Designing a nanobody against a Bacillota cyclic-di-AMP receptor

This site asks a binder to satisfy a mixture of charges. Its helices and adjoining loop carry many carboxylates, interspersed with basic side chains and a few hydrophobic ones, and burying a charged group without a partner is costly. The target is a cyclic-di-AMP receptor from Bacillota, possibly just one domain, and the binder is a nanobody. All structures and binding effects here come from calculation, not experiment.

Target: MKFIVAVVEDDISHDITKLLAVKKIRCTKISSTGGALKKGNSTLIIGFKDEQLDEILKIFKDISENRLKEPDDKKSYNANVFVLNMEKSESF

Starting nanobody: QVQLQESGGGLVQAGGSLRLSCAASGNEALLYYLGWYRQAPGKEREFVAAISYFGRTKYADSVKGRFTISRDNAKNTVYLQMNSLKPEDTAVYYCASGSGKYWGQGTQVTVSS

Modelled complex:
């Protein structure tokens, strides 16, 4: 079983989570450690079936690469995506 | 592989209104974000407004409250409603996609006093 941990800029995280929801891919968003200054990052946790991986990566790629930027928005990283094996999960 | 066709430009008096349209077609990823840039004579091209497929909008400070961007996803058409126009809004307006890599031919907006 696998899941994604992704760190994305806040200004695209909304569009990513909306597109994942349209494709019925569950996504949990948690607050970034960047705080309330200017731009921060969001962390997304995405559980998925193995056949969904390429579709999910394409969503991150398409959104990150094709957003329109303000003139002062030159320095940004798009998204860091980590694909992880889930060893164990439990609910209480 | 995106096609962008602007329309709706023209001459208008200060204080007036104008609505620009952009018919877009092509690769789905290039249509997620559509927007408008403008270029006045002797100035660099500047960002005006953008809208995501899901309706999230951004505006340049100089147009907030006066301009409204919207889109019709069924027609793949993006609109710019420009109200309270000022002579400073005179420019060629470009529809754009793909992080600004793709632009239409532009439509002239001229605002007279």
């Amino acid at each position: 079983m696998k899941f994604i941990v992704a760190v994305v800029e806040d200004d695209i995280s909304h569009d990513i989570t909306k597109l994942l929801a349209v494709k019925k891919i569950r996504c949990t968003k948690i607050s970034s450690t960047g705080g309330a200054l200017k731009k921060g990052n969001s962390t997304l946790i995405i559980g998925f079936k193995d056949e969904q991986l390429d579709e999910i990566l394409k969503i991150f790629k398409d959104i990150s690469e094709n957003r329109l930027k303000e003139p002062d928005d030159k320095k940004s990283y798009n998204a860091n995506v980590f694909v992880l094996n889930m060893e164990k999960s439990e609910s209480f | 592989q995106v096609q962008l066709q602007e329309s709706g430009g023209g001459l208008v008096q200060a204080g007036g209104s104008l609505r620009l349209s952009c018919a877009a077609s092509g690769n789905e990823a290039l249509l997620y974000y559509l927007g408008w840039y403008r270029q006045a004579p002797g100035k660099e091209r500047e960002f005006v407004a953008a809208i995501s497929y899901f309706g999230r909008t951004k505006y340049a400070d100089s147009v907030k409250g006066r301009f409204t961007i919207s889109r019709d996803n069924a027609k793949n058409t993006v609109y710019l409603q420009m109200n309270s126009l000022k002579p400073e809004d005179t420019a060629v307006y470009y529809c754009a996609s793909g992080s600004g890599k793709y632009w239409g031919q532009g439509t002239q907006v001229t605002v007279s006093s």

Numbering is sequential along each chain, not by an antibody scheme. Replacements are always in the binder, and each variant is compared with the running best, initially the starting design.

1. R56Y comes with A96K. In CDR2, Arg56 lies against target Asp11 and His14 and hydrogen-bonds to the Asp11 backbone, while Ala96 in CDR3 grazes target Leu68. Computed binding goes down. No reliable pose emerges, but placing a lysine near that leucine may be costly.

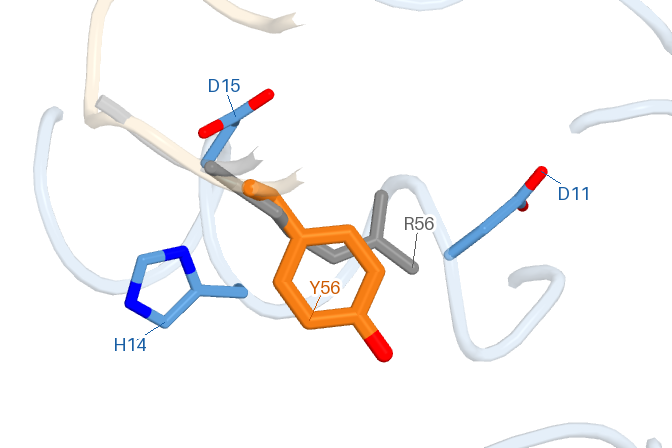
R56Y beside target Asp11, His14 and Asp15, with the old side chain gray, the new one orange and target residues blue. The close-ups each come from a single predicted structure, whose polar contacts are dashed; the text goes by what most predictions agree on, which may be fewer bonds.

2. A29V and L34Y both alter CDR1, where Ala29 rests on target Asp62 and Leu34 only brushes target Leu68. The calculation strongly disfavors the pair. The binder's placement is uncertain; added bulk at either position might distort the loop.

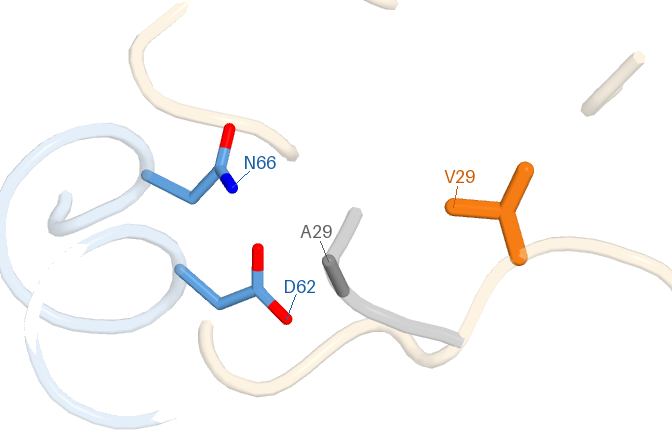
A29V near target Asp62 and Asn66, with the variant overlaid on the earlier pose.

3. This variant combines Y33W, G35E and G100N. Tyr33 hydrogen-bonds to target Asp15 and also contacts Ile63, Asn66 and Arg67, whereas both glycines skim target Leu68. Computed binding falls, with no dependable pose. Tryptophan may be too large here, or the glutamate may be stranded beside a hydrophobic side chain.

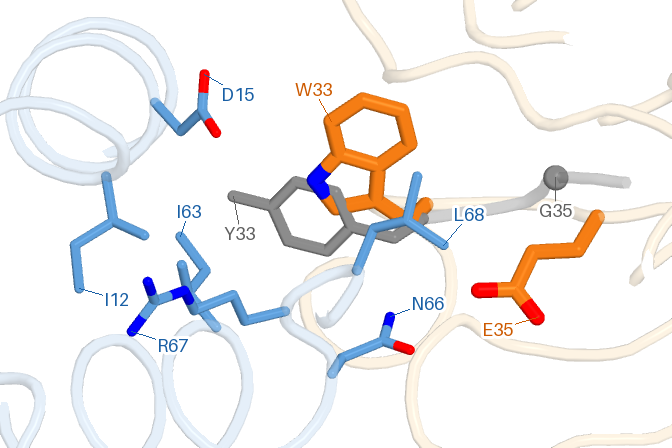
Y33W and G35E with target Asp15, Ile63, Asn66, Arg67 and Leu68.

4. Y32W and S99L accompany R56Y. Tyr32 covers target Leu19, Asp62 and Ile63, Arg56 meets target Asp11 and His14, and Ser99 hydrogen-bonds to the target backbone from Glu65 to Arg67. The set is disfavored by the calculation. New contacts cannot be assigned with confidence, though leucine lacks serine's hydroxyl and could crowd that backbone.

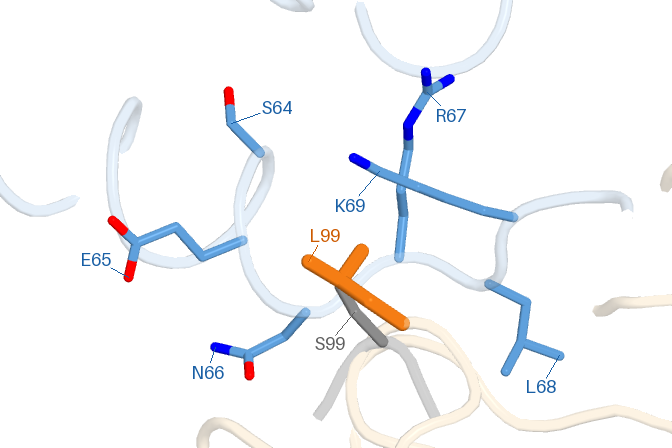
S99L beside the target stretch from Ser64 to Lys69.

5. Next are L34R, F54Y and G98N. Phe54 in CDR2 lies across target Asp15, Lys18, Leu19 and Val22; Leu34 grazes target Leu68, and Gly98 grazes Asn66 and Leu68. Computed binding drops sharply, leaving no trustworthy pose. Position 34 usually points into a nanobody's core, so an arginine there could upset the fold.

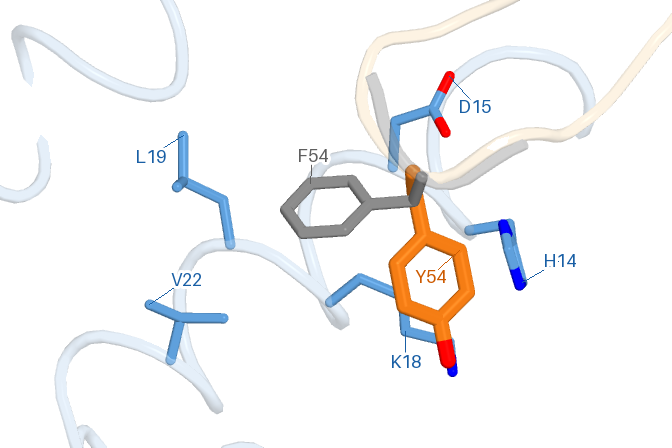
F54Y near target His14, Asp15, Lys18, Leu19 and Val22, with the variant overlaid on the earlier pose.

6. R56Y now joins K58R and S99G. Arg56 meets target Asp11 and His14, Lys58 forms a salt bridge with Asp11, and Ser99 bonds to the target backbone around Asn66. Computed binding goes up, making this the running best. Tyr56 lies against target His14 and Lys18, and Gly99 keeps the backbone hydrogen bond to Asn66. Arg58 bridges target Asp11 and Glu70 and bonds to the Leu68 backbone. Its broad guanidinium plausibly ties helix to loop, despite the like charge of target Arg67 nearby. R56Y also appears in disfavored variants, so its own contribution is unclear.

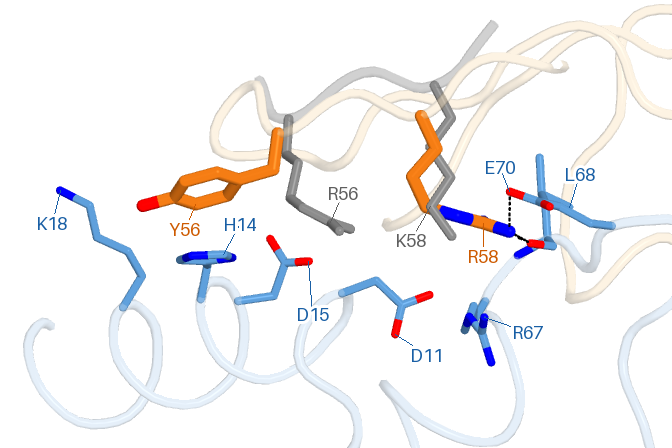
K58R and R56Y among target Asp11, His14, Lys18, Arg67, Leu68 and Glu70.

7. Y33N and F54I are combined with the reversion Y56R. Tyr33 bonds to target Asp15, Phe54 covers target Lys18, Leu19 and Val22, and Tyr56 touches His14 and Lys18. The calculation disfavors this heavily and settles on no convincing pose. Removing so much aromatic surface at once may leave the helix poorly covered.

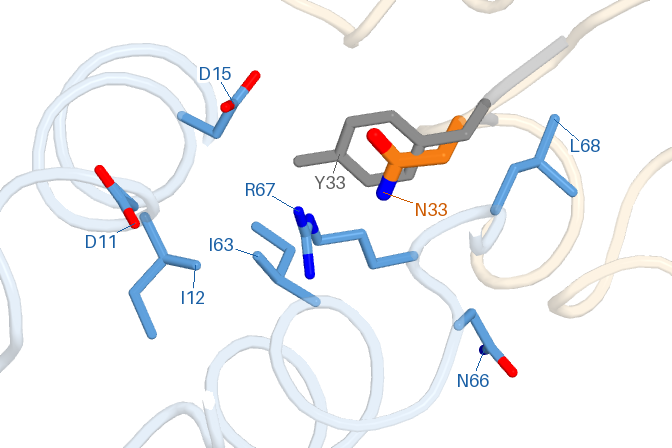
Y33N with target Asp11, Asp15, Ile63, Asn66 and Arg67.

8. Y33T, R58E and Y59I replace the tyrosine bonded to target Asp15, the arginine bridging target Asp11 and Glu70, and a tyrosine that skims Glu70. Computed binding goes down. Thr33 reaches only target Leu68, and Ile59 makes no lasting contact. Glu58 pairs with target Lys69 but sits near Asp11, and Tyr56 loses target His14. The new salt bridge probably cannot repay the repulsion and the lost bonds.

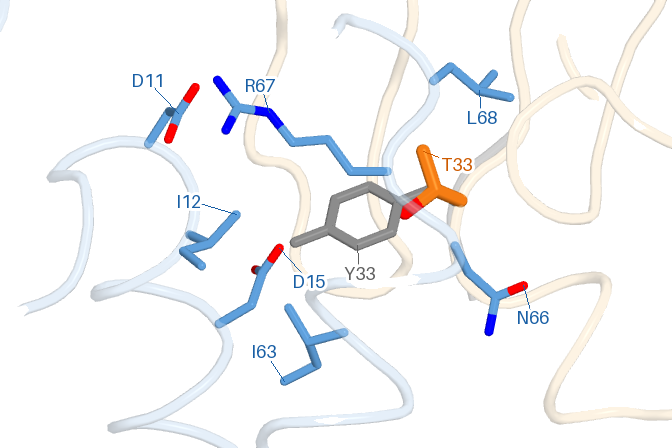
Y33T with target Asp11, Asp15, Asn66, Arg67 and Leu68.

9. Here F54Y comes with G99P and G100D. Phe54 rests on target Lys18, Leu19 and Val22, Gly99 bonds backbone to backbone with target Asn66, and Gly100 brushes target Leu68. The result is a large fall in computed binding, and the pose is unresolved. Proline has no amide hydrogen and restricts the backbone, which could disrupt the pairing with Asn66.

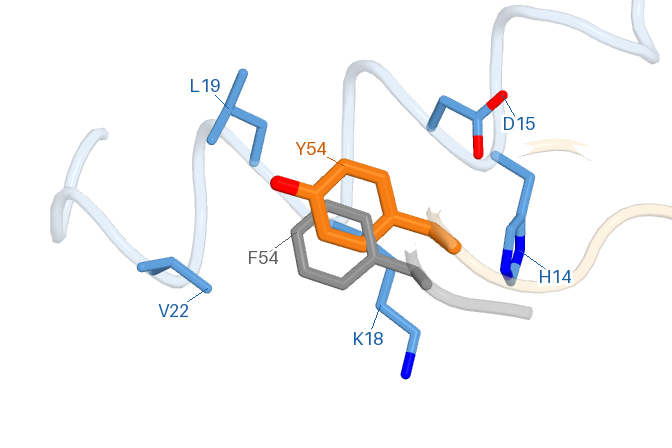
F54Y beside target His14, Asp15, Lys18, Leu19 and Val22.

10. Y32L, Y33H and G100N are tried together. Tyr32 now contacts target Asp15, Leu19 and Ile63, Tyr33 bonds to Asp15, and Gly100 grazes target Leu68. The calculation favors the variant, which becomes the running best. Leu32 nestles against target Asp62, Ile63 and Asn66, bonding to Asn66 through its backbone. His33 retains the Asp15 bond and touches target Asp11, Asn66 and Arg67, while Asn100 lies on Leu68 and bonds to the target Lys69 backbone. The backbones of binder Tyr53 and Phe54 also gain bonds to Asp15, suggesting that smaller CDR1 side chains let CDR2 settle closer.

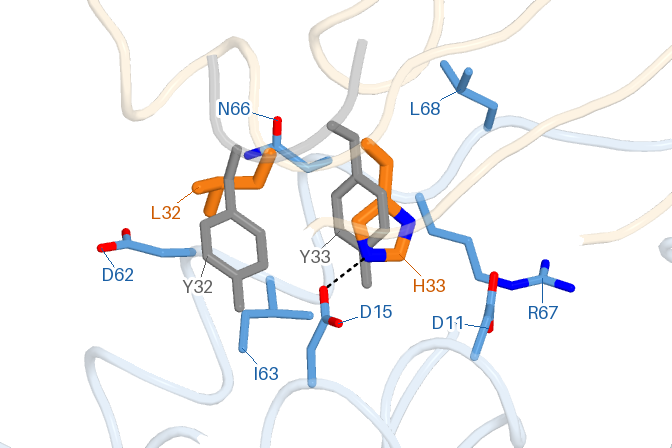
Y33H and Y32L among target Asp11, Asp15, Asp62, Ile63, Asn66 and Arg67.

11. The replacements are L32F, F54L and Y56F. Leu32 contacts target Asp62, Ile63 and Asn66; Phe54 covers target Asp15, Lys18 and Leu19; Tyr56 spans target Asp10, Asp11 and His14. Computed binding goes down steeply. Phe32 keeps only Ile63, Leu54 shifts toward His14 and loses Leu19, and Phe56 keeps only His14. Binder Gly99 also loses a backbone bond to target Glu65. These conservative swaps apparently loosen the fit along both helices.

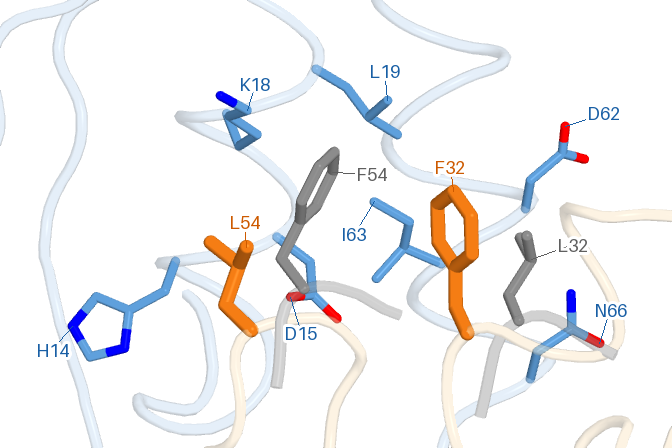
F54L and L32F with target His14, Asp15, Lys18, Leu19, Asp62, Ile63 and Asn66.

12. F54Q, A96N and G99L change the ring over target Lys18 and Leu19, an alanine skimming target Leu68, and the glycine paired with the target backbone at Glu65 and Asn66. They are strongly disfavored by the calculation. The binder adopts a different pose: Gln54 touches target Asp11 and bonds to His14, Asn96 has no stable partner, and Leu99 leans on target Asp62 and Asn66 without the backbone bonds. The earlier pose may depend on both the ring and the glycine.

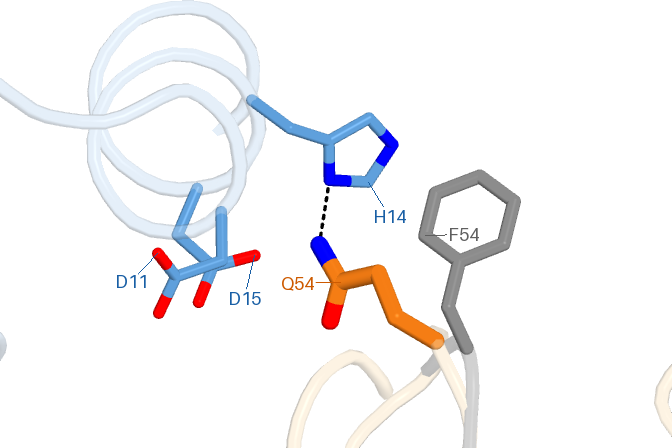
F54Q near target Asp11, His14 and Asp15, with the old binder overlaid on the new pose.

13. F54W is paired with Y56L. Phe54 covers target Asp15, Lys18 and Leu19 and bonds through its backbone to His14 and Asp15, while Tyr56 spans target Asp10, Asp11 and His14. Computed binding declines sharply. Trp54 still covers the helix but lacks those bonds, and Leu56 reaches only Asp11. Binder residue 53 also loses its Asp15 bond, and Leu32 loses target Asp62, so the larger ring may be pushing the binder away.

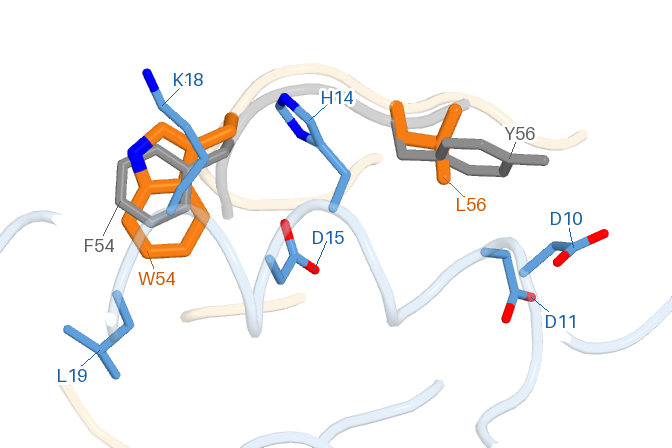
F54W and Y56L along target Asp10, Asp11, His14, Asp15, Lys18 and Leu19.

14. E28P in CDR1 accompanies Y53L in CDR2. Glu28 has no persistent target contact, and Tyr53 bonds to target Asp15 through its backbone. Computed binding rises, and both replacements enter the running best. Pro28 likewise stays clear and Leu53 keeps the bond, so the contacts do not explain the gain. A stiffer CDR1 or less negative charge near an acidic site might contribute.

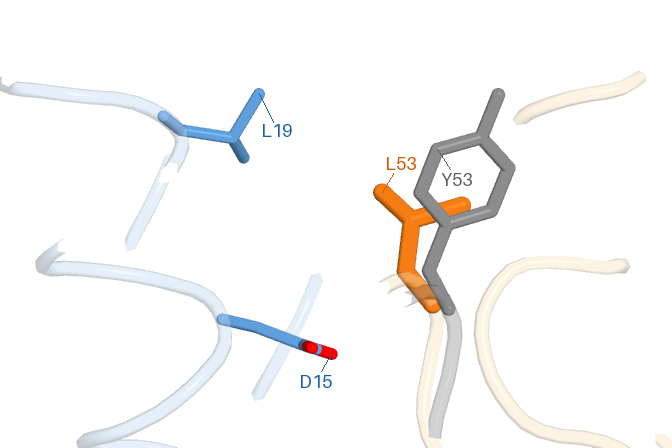
Y53L beside target Asp15 and Leu19.

15. F54L returns with S97W and N100Y. Phe54 covers target Asp15, Lys18 and Leu19, Ser97 brushes target Leu68, and Asn100 rests on Leu68 while bonding to the target Lys69 backbone. The calculation disfavors them by a wide margin. No credible pose results; large rings in this short CDR3 might obstruct the target loop.

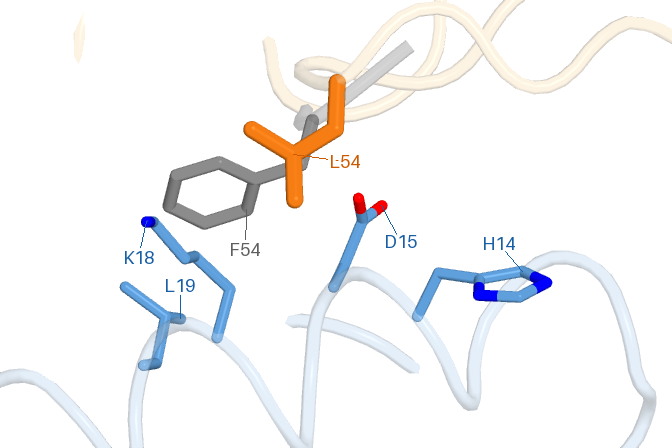
F54L beside target His14, Asp15, Lys18 and Leu19.

16. G35S, Y56L and R58F alter a glycine grazing target Leu68, the tyrosine across target Asp10, Asp11 and His14, and the arginine linking Asp11 to target Glu70. Computed binding goes far down, without a well-defined pose. Phenylalanine cannot form salt bridges, a likely cost, though the other replacements may share responsibility.

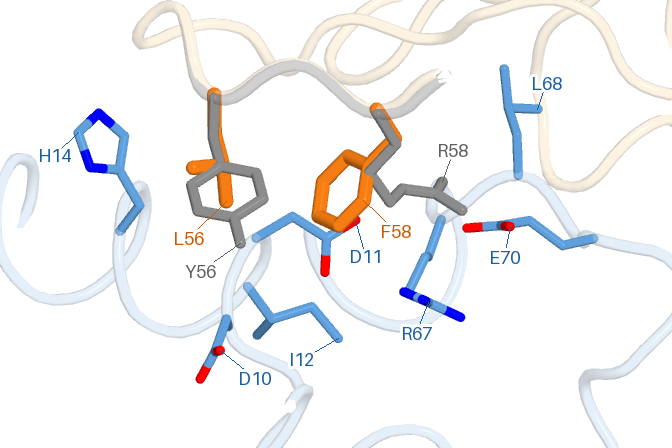
R58F and Y56L near target Asp10, Asp11, His14, Arg67, Leu68 and Glu70, with the variant overlaid on the earlier pose.

The overall best is variant 14, carrying E28P, Y32L, Y33H, Y53L, R56Y, K58R, S99G and G100N. Its computed binding is far above that of the start, and its predicted interface is moderately confident.

Final nanobody: QVQLQESGGGLVQAGGSLRLSCAASGNPALLLHLGWYRQAPGKEREFVAAISLFGYTRYADSVKGRFTISRDNAKNTVYLQMNSLKPEDTAVYYCASGGNKYWGQGTQVTVSS

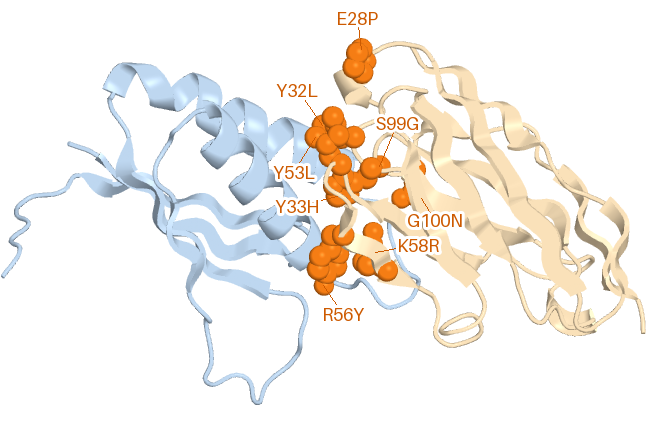
The final complex, with the target pale blue, the binder pale orange and side chains that differ from the start as orange spheres.

Since replacements always come in groups, preferences at individual positions are inferences. Along the target's first helix, the predictions favor Tyr56 across Asp10, Asp11 and His14, and Phe54 over Lys18 and Leu19. Every variant replacing Phe54 is strongly disfavored. Target Asp15 is a polar hub, bonded by binder His33, Ser52 and the CDR2 backbone, while binder Arg58 links target Asp11 to Glu70.

Toward the other helix and the loop, the predictions favor compact binder residues: Leu32 against target Ile63, Gly99 pairing with the target backbone at Glu65 and Asn66, and Asn100 joining framework Tyr37 at the target Lys69 backbone. They argue against large rings at binder position 32, an acidic or nonpolar residue at 58, leucine or proline at 99, and added bulk or charge at 34, 35 and 96 to 98, near target Leu68.